# Side-chain swaps in a minibinder for CsoR

An arginine flanked by two leucines stands out on a helical face of CsoR, a copper-sensing transcriptional repressor from Actinomycetota. A 66-residue minibinder meets this face with its first two helices. All structures and outcomes here are computed, and none rests on a binding measurement.

Target sequence: MKSAQQRKALQSLETVGGHLDAVIGMVEDRTSCPDVVKQLTVAQAGIEATGRVVFRNHLETCVATSIRNGRTEEVLDELMETLKYGRRFLRPSPEPSAHRETDHRVRS

Starting binder: DDDDDDDDEAFEEYIKEEAINQLKLLLDNGFSVSTAVDAFIIALARFAASGGESPTPEEVLELARQ

A model of the two together, with the target as the first chain:
Amino acid sequence: MKSAQQRKALQSLETVGGHLDAVIGMVEDRTSCPDVVKQLTVAQAGIEATGRVVFRNHLETCVATSIRNGRTEEVLDELMETLKYGRRFLRPSPEPSAHRETDHRVRS
Amino acid sequence: DDDDDDDDEAFEEYIKEEAINQLKLLLDNGFSVSTAVDAFIIALARFAASGGESPTPEEVLELARQ
């Protein structure tokens, strides 16, 4: 049984796939580099949005399984694995002003 | 790049020690799984942004009440 969230993820993936196909065509046609880079940025944003949906849906499933079934140790391992790969989807993308030269001043 | 490795360890420790307790707290207070997950994601994002400060139980509950 598919949730509405899973349907959204599939639709987003299909959209990203179509967008990537178009970008492939742009590269083959030697479309200008700035235009191709712009379209790659759009595709990247779509992948990240899809990842957020998939990640959230998986967390919801893990939480429901863990708490209702009382098998916390095994589900904790699954939750850890999910968050290890999905962590980047929890944080918003770098700000549009990330091109500022001073933003290389990271906390470390 | 080295920053990501250190953040990964703090992140994993938070998950091991705090995350399940936060989720149980939310569910024990009557919030739906969907609401609990939403609040947990916000709390986790704030933990990452704050440089490792865990929210209090009251702060976690307040996120779910929004």

Every swap is in the binder, and each variant is built from and compared with the current lead, initially the starting design.

## D8→E/F11→M

Q: In helix 1, D8 forms a salt bridge with target R87, and F11 packs against target L83, R87 and L90. Could D8→E/F11→M boost predicted affinity?

A: No, it likely reduces binding, so the lead stays. No reliable pose emerges, leaving no contacts to show which swap is responsible.

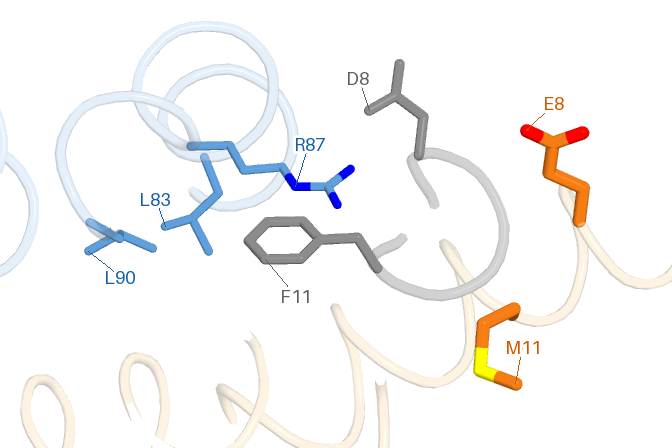
D8→E/F11→M is laid onto the earlier pose by target L83, R87 and L90, with old side chains gray, new ones orange and target residues blue. The close-ups each come from a single predicted structure, whose polar contacts are dashed; the text follows the consensus of the predictions, so the two can differ.

## I20→L/A48→D

Q: I20 touches target L76, while A48 in helix 2 has no steady partner. Would I20→L/A48→D be preferred over the current lead?

A: Yes, it is predicted to bind better and becomes the lead. L20 rests on target L79, and D48 forms a salt bridge with target R87. The added charge pair plausibly helps, though both swaps may contribute.

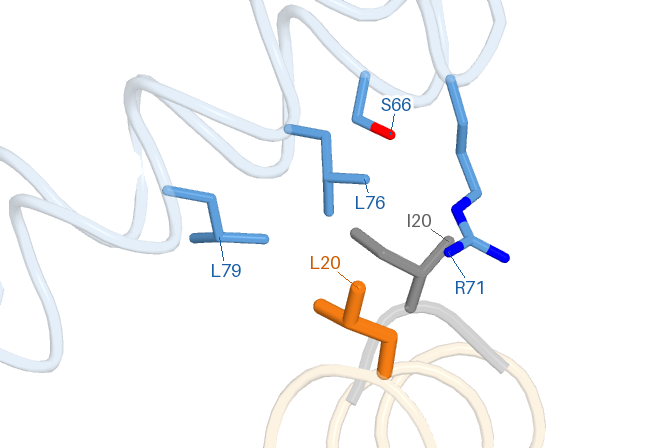
I20→L is shown with target S66, R71, L76 and L79.

## E12→R/D38→S

Q: E12 touches target M80 and pairs with target K84; D38 pairs with target R56. Does E12→R/D38→S retain less predicted affinity?

A: No, it retains about the same, and the lead stands. R12 bridges to target D77 and lies on L76 and M80, while S38 hydrogen-bonds to target R56. New polar contacts may simply offset those lost.

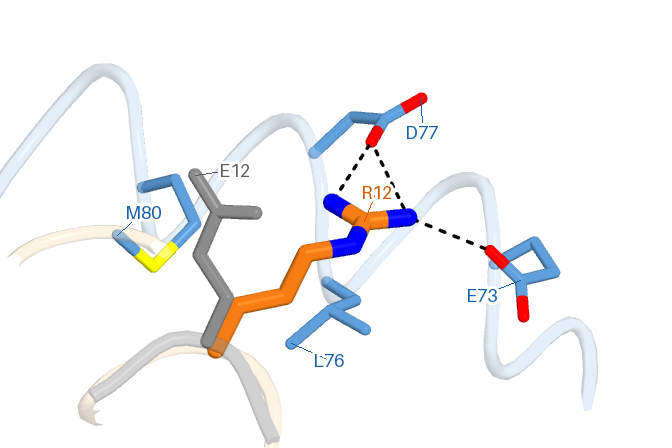
E12→R appears with target E73, L76, D77 and M80, the old binder laid onto the new pose.

## D38→N/D48→R

Q: D38 and D48 form salt bridges with target R56 and R87, respectively. Is D38→N/D48→R a better binder than the current lead?

A: No, it is predicted to be poorer and is dropped. The complex cannot be modelled confidently. Both acids are gone, and R48 would probably repel target R87.

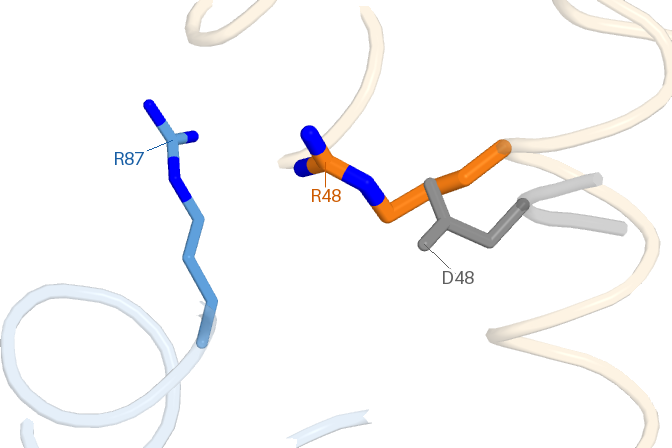
D48→R is shown beside target R87.

## D7→L/E12→R

Q: D7 has a backbone hydrogen bond with target R87, and E12 contacts target M80 and K84. Does D7→L/E12→R sacrifice predicted binding strength?

A: No, strength is roughly preserved, and the lead is unchanged. L7 leans on target R87, and R12 pairs with target E73 and D77. Binder I15 trades target M80 and L83 for L76, so gains and losses may cancel.

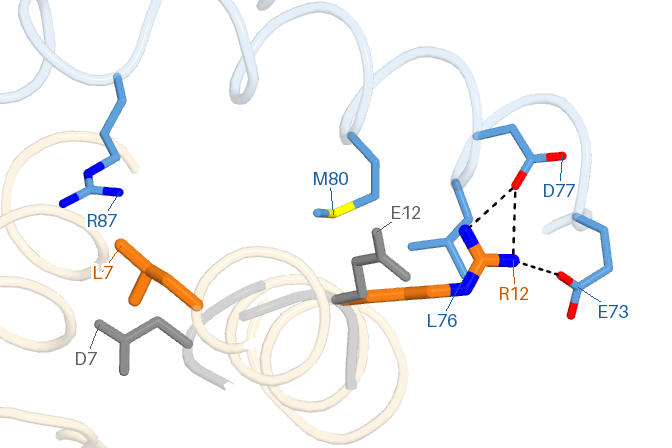
D7→L/E12→R appears with target E73, D77, M80 and R87, the old binder laid onto the new pose.

## I15→L/D48→A

Q: I15 sits against target M80 and L83, and D48 pairs with target R87. Should I15→L/D48→A be considered a downgrade?

A: Yes, it is a predicted downgrade and is set aside. L15 keeps the same partners, but A48 has no lasting contact. The missing salt bridge is the likelier cause.

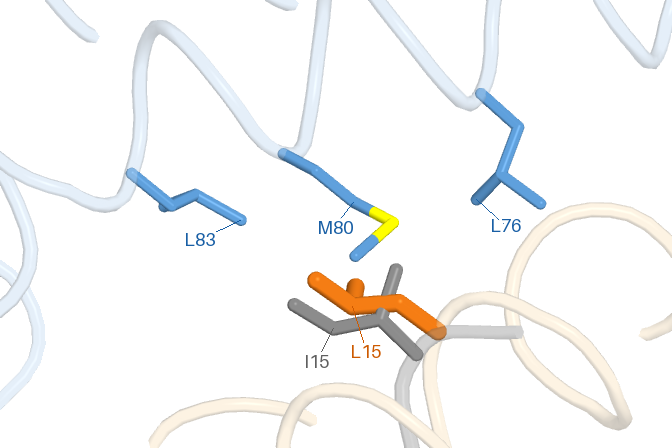
I15→L is shown with target L76, M80 and L83.

## F11→M/E12→R/A45→S/A49→S

Q: F11 covers target L83, R87 and L90, and E12 meets target M80 and K84. A45 touches target L90, while A49 has no steady partner. Could F11→M/E12→R/A45→S/A49→S boost affinity?

A: Yes, it likely boosts binding, and all four swaps enter the lead. M11 packs against target M80, and R12 pairs with target E73 and D77. S45 hydrogen-bonds to the backbone of target L90, which alanine's side chain cannot do, and S49 grazes target R91. Earlier R12 variants were level, suggesting that the other swaps contribute.

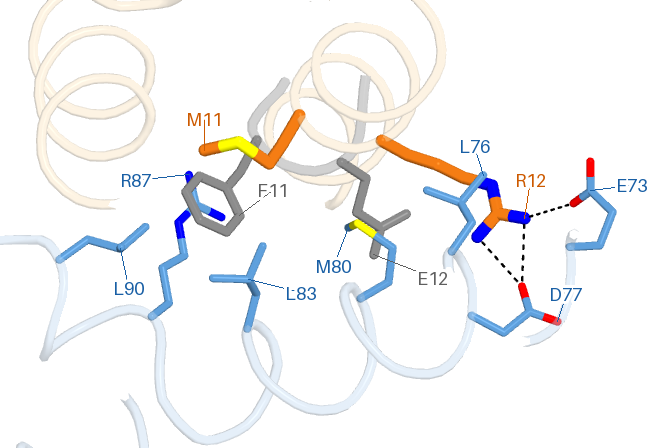
F11→M/E12→R is shown with target E73, D77, M80, L83, R87 and L90.

## K16→R/D38→S

Q: K16 lies on target L76, and D38 pairs with target R56. Would K16→R/D38→S be preferred over the current lead?

A: No, neither is predicted to bind better, so the lead stays. R16 adds a salt bridge to target E73, while S38 holds target R56 by a hydrogen bond only. One charge pair may compensate for the other.

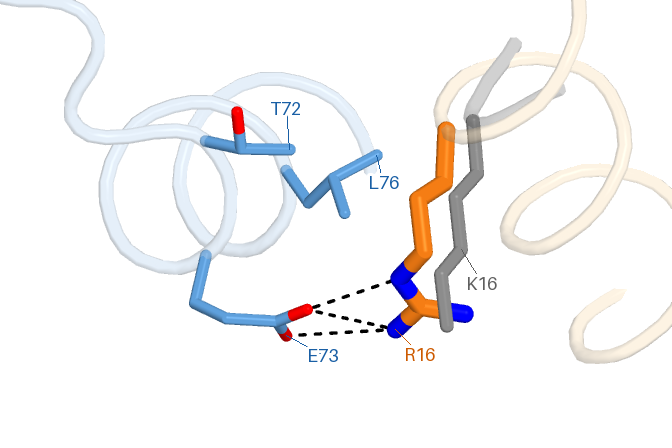
K16→R is shown with target T72, E73 and L76.

## L20→M/K24→R/L27→Q/S45→L

Q: L20 rests on target R71, which K24 only brushes. L27 touches target I67, and S45 hydrogen-bonds to target L90. Does L20→M/K24→R/L27→Q/S45→L retain less predicted affinity?

A: Yes, far less, and it is discarded. No dependable pose is found. Polar glutamine may suit target I67 poorly, but four simultaneous swaps obscure the cause.

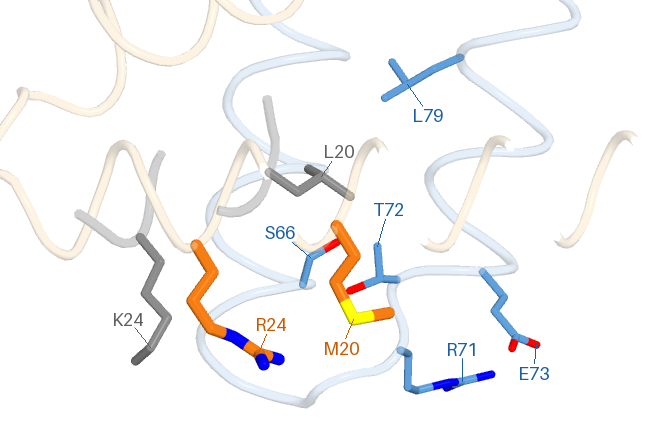
L20→M/K24→R is shown with target S66, R71, T72, E73 and L79.

## K16→R/L20→K

Q: K16 contacts target L76, and L20 contacts target R71. Is K16→R/L20→K the better binder?

A: No, it is modelled as poorer, and the lead holds. R16 stays on target L76, but K20 scarcely reaches target T72, and binder N21 loses its hydrogen bond to target R71. A lysine near that arginine probably costs packing and adds repulsion.

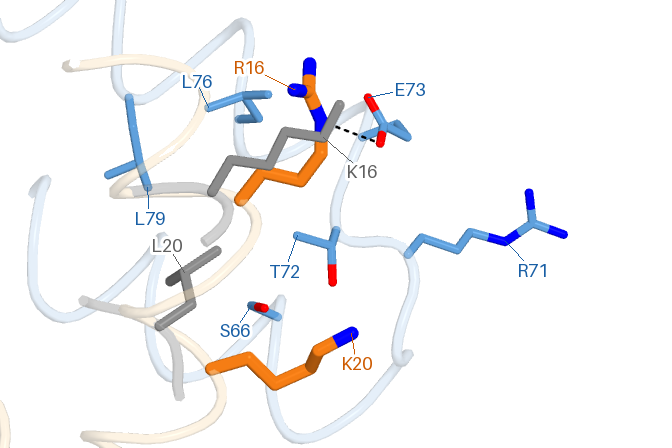
K16→R/L20→K is shown with target R71, T72, E73 and L76.

## L20→I/V37→P

Q: L20 meets target R71, while V37 in helix 2 sits against target E60 and V63. Does L20→I/V37→P sacrifice binding strength?

A: Yes, predicted strength falls sharply, and the variant is dropped. Its pose is uncertain. Proline lacks the backbone NH a helix needs, making it the main suspect, especially as the starting design docks with I20.

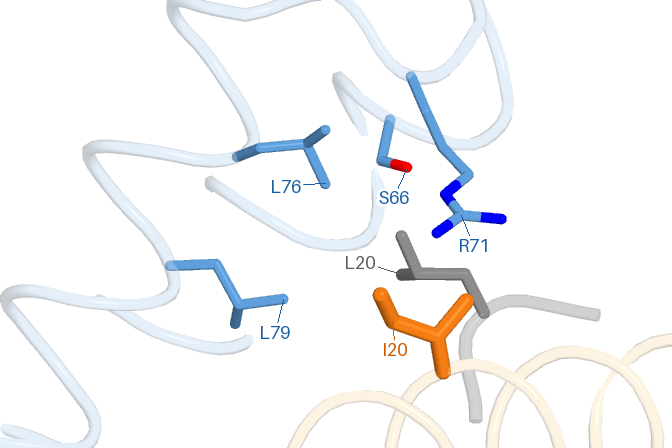
L20→I is shown with target S66, R71, L76 and L79.

## V33→I/S45→L

Q: V33 lightly touches target E60, V63 and I67, and S45 hydrogen-bonds to target L90. Would V33→I/S45→L count as a downgrade?

A: No, it is predicted to be a lateral move, leaving the lead in place. I33 packs against target E60, and L45 against target L90 and R91. Extra packing seems to make up for the lost hydrogen bond.

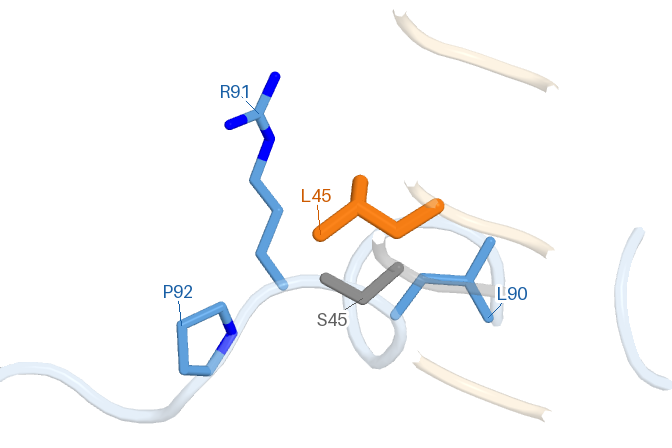
S45→L is shown with target L90, R91 and P92.

## D8→F/L25→A/L27→V/S54→K

Q: D8 pairs with target R87, and L27 touches target I67. L25 and the loop residue S54 have no steady partners. Could D8→F/L25→A/L27→V/S54→K boost affinity?

A: Yes, it likely boosts binding and takes the lead. F8 lies across target M80, L83 and K84, V27 keeps target I67, and A25 and K54 remain uninvolved. A ring covering this largely nonpolar patch is a plausible reason, though that swap is not tested alone.

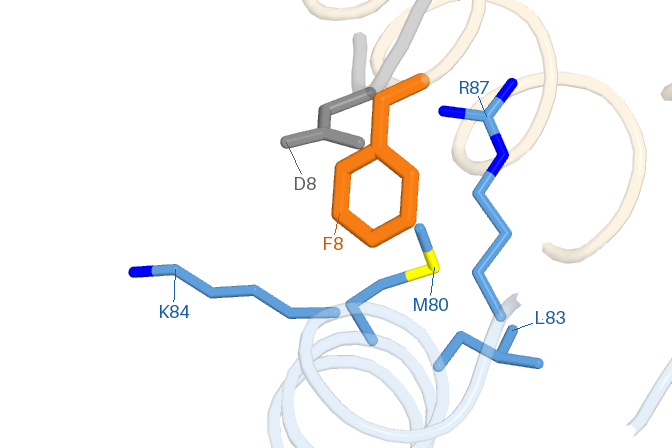
D8→F is shown with target M80, L83, K84 and R87.

## V27→W/V37→E

Q: V27 touches target I67, and V37 nestles among target R56, E60 and V63. Would V27→W/V37→E be preferred?

A: No, the current lead is predicted to bind far better and remains. The variant finds no convincing pose. Tryptophan may be too bulky, and E37 would bring a negative charge into a packed spot beside target E60.

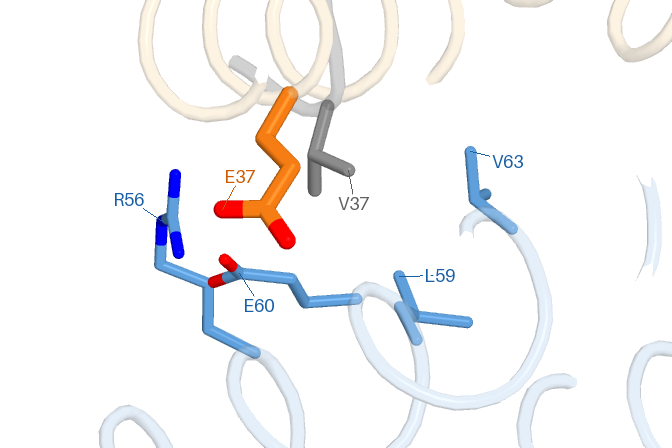
V37→E is laid onto the earlier pose by target R56, L59, E60 and V63.

## L20→V/S34→A

Q: L20 packs against target R71 and L79, while S34 makes backbone and side-chain hydrogen bonds with target R56. Does L20→V/S34→A retain less predicted affinity?

A: Yes, it retains less and is not kept. V20 only skims target S66 and T72, and A34 keeps just the backbone bond. Helix 1 also loses polar contacts with target R71 and E73. Shorter reach and the missing hydroxyl could both matter.

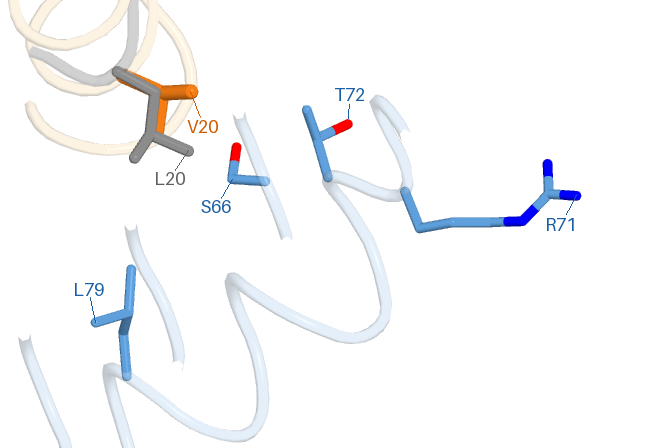
L20→V is shown with target S66, R71, T72 and L79.

## D7→L/K16→R

Q: D7 grazes target R87. K16 pairs with target E73, touches target L76 and has a backbone hydrogen bond with target R71. Is D7→L/K16→R the better binder?

A: Yes, it is computed to be better and becomes the lead. L7 still only grazes target R87, while R16 keeps target E73 and L76 but not the backbone bond. These contacts do not explain the gain.

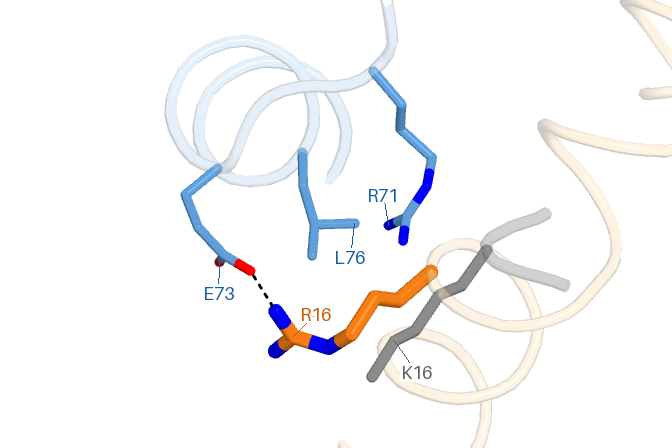
K16→R is shown with target R71, E73 and L76.

## I42→A/P55→M

Q: Neither I42 in helix 2 nor P55 in a loop steadily touches the target. Does I42→A/P55→M sacrifice predicted strength?

A: No, strength is about the same, and the lead is retained. Neither replacement gains a partner, which probably explains the indifference, although binder K24 picks up a hydrogen bond to target S66.

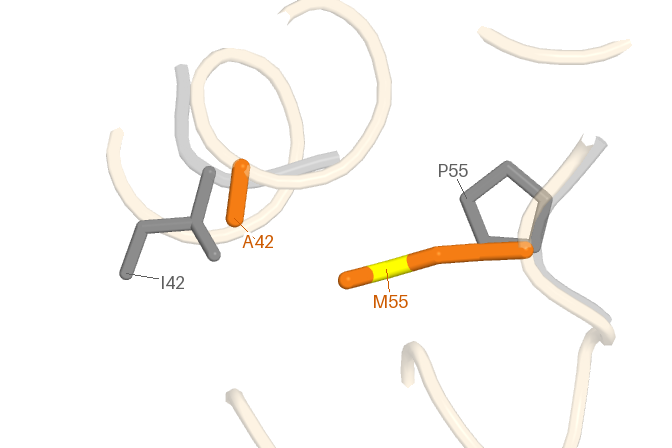
I42→A/P55→M is shown with no target residue close enough to draw.

## L23→V/D48→E

Q: L23 rests on target V63, and D48 pairs with target R87. Should L23→V/D48→E be considered a downgrade?

A: No, the prediction is essentially level, so the lead stays. V23 only brushes target V63 and I67, while E48 preserves the salt bridge. At position 48, charge appears to matter more than length.

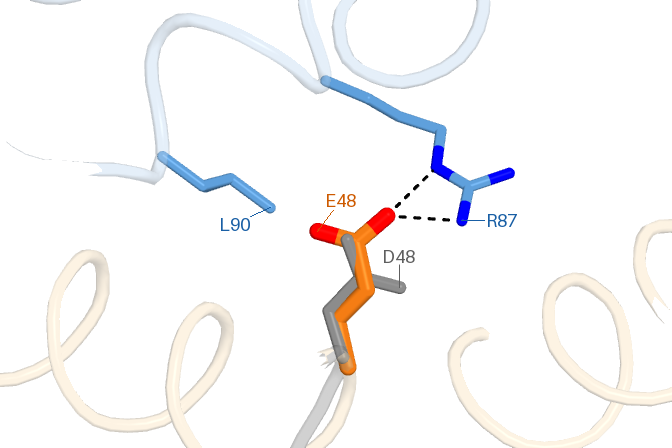
D48→E is shown with target R87 and L90.

## D38→S/V60→M

Q: D38 pairs with target R56, while binder V60 in helix 3 has no steady target contact. Could D38→S/V60→M boost affinity?

A: Yes, it likely boosts binding and takes the lead. S38 hydrogen-bonds to target R56, and binder M60 stays off the interface. Binder S34 gains a hydrogen bond to target E60, and binder V37 gains target L59. Helix 2 may settle more snugly, but two earlier S38 variants were level, so serine alone cannot be credited.

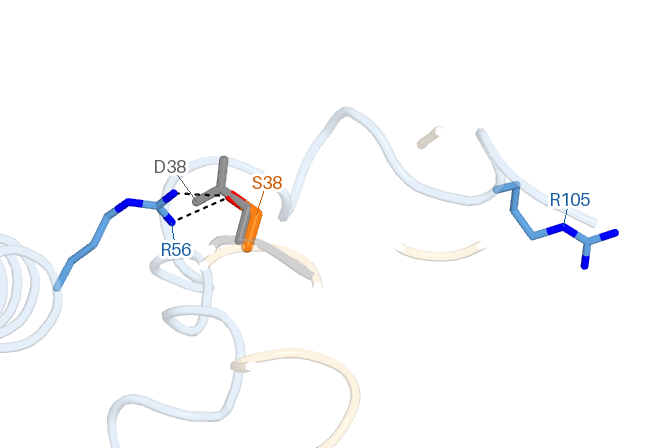
D38→S is shown with target R56 and R105.

## What this target wants

The D38→S/V60→M variant is the best design overall, with a confidently modelled interface and far better predicted binding than the start.

Final binder: DDDDDDLFEAMREYIREEALNQLKALVDNGFSVSTAVSAFIIALSRFDSSGGEKPTPEEMLELARQ

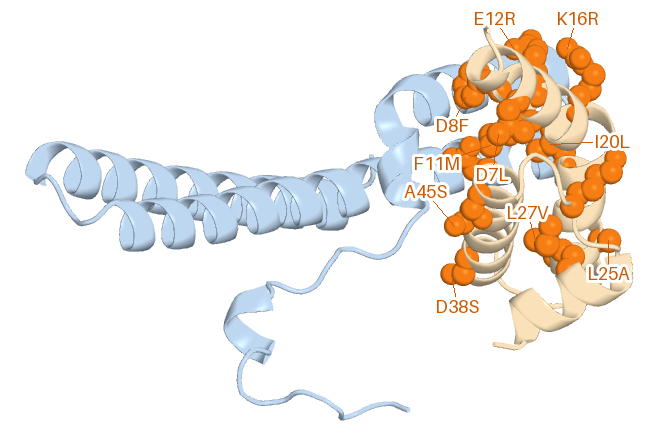
The final complex shows the target in pale blue, the binder in pale orange and side chains that differ from the start as orange spheres.

The predictions favor a nonpolar core. In helix 1, F8 covers target M80 and L83, I15 meets target L76, and L23 and V27 meet target V63 and I67. Leucine fares best at binder position 20. In helix 2, V37, F40, I41 and L44 together cover target L59, V63, L83 and L90.

Around that core, they favor matched polar groups: an acid at binder position 48 for target R87, arginines at 12 and 16 for the acidic patch of target E73 and D77, and serines at 34 and 38 for target R56, though aspartate also serves at 38. Binder position 45 accepts serine or leucine against target L90.

They disfavor losing the acid at binder position 48, lysine or valine at 20, proline or glutamate at 37, and glutamine or tryptophan at 27. Each of these comes with other swaps, so the individual warnings remain inferences.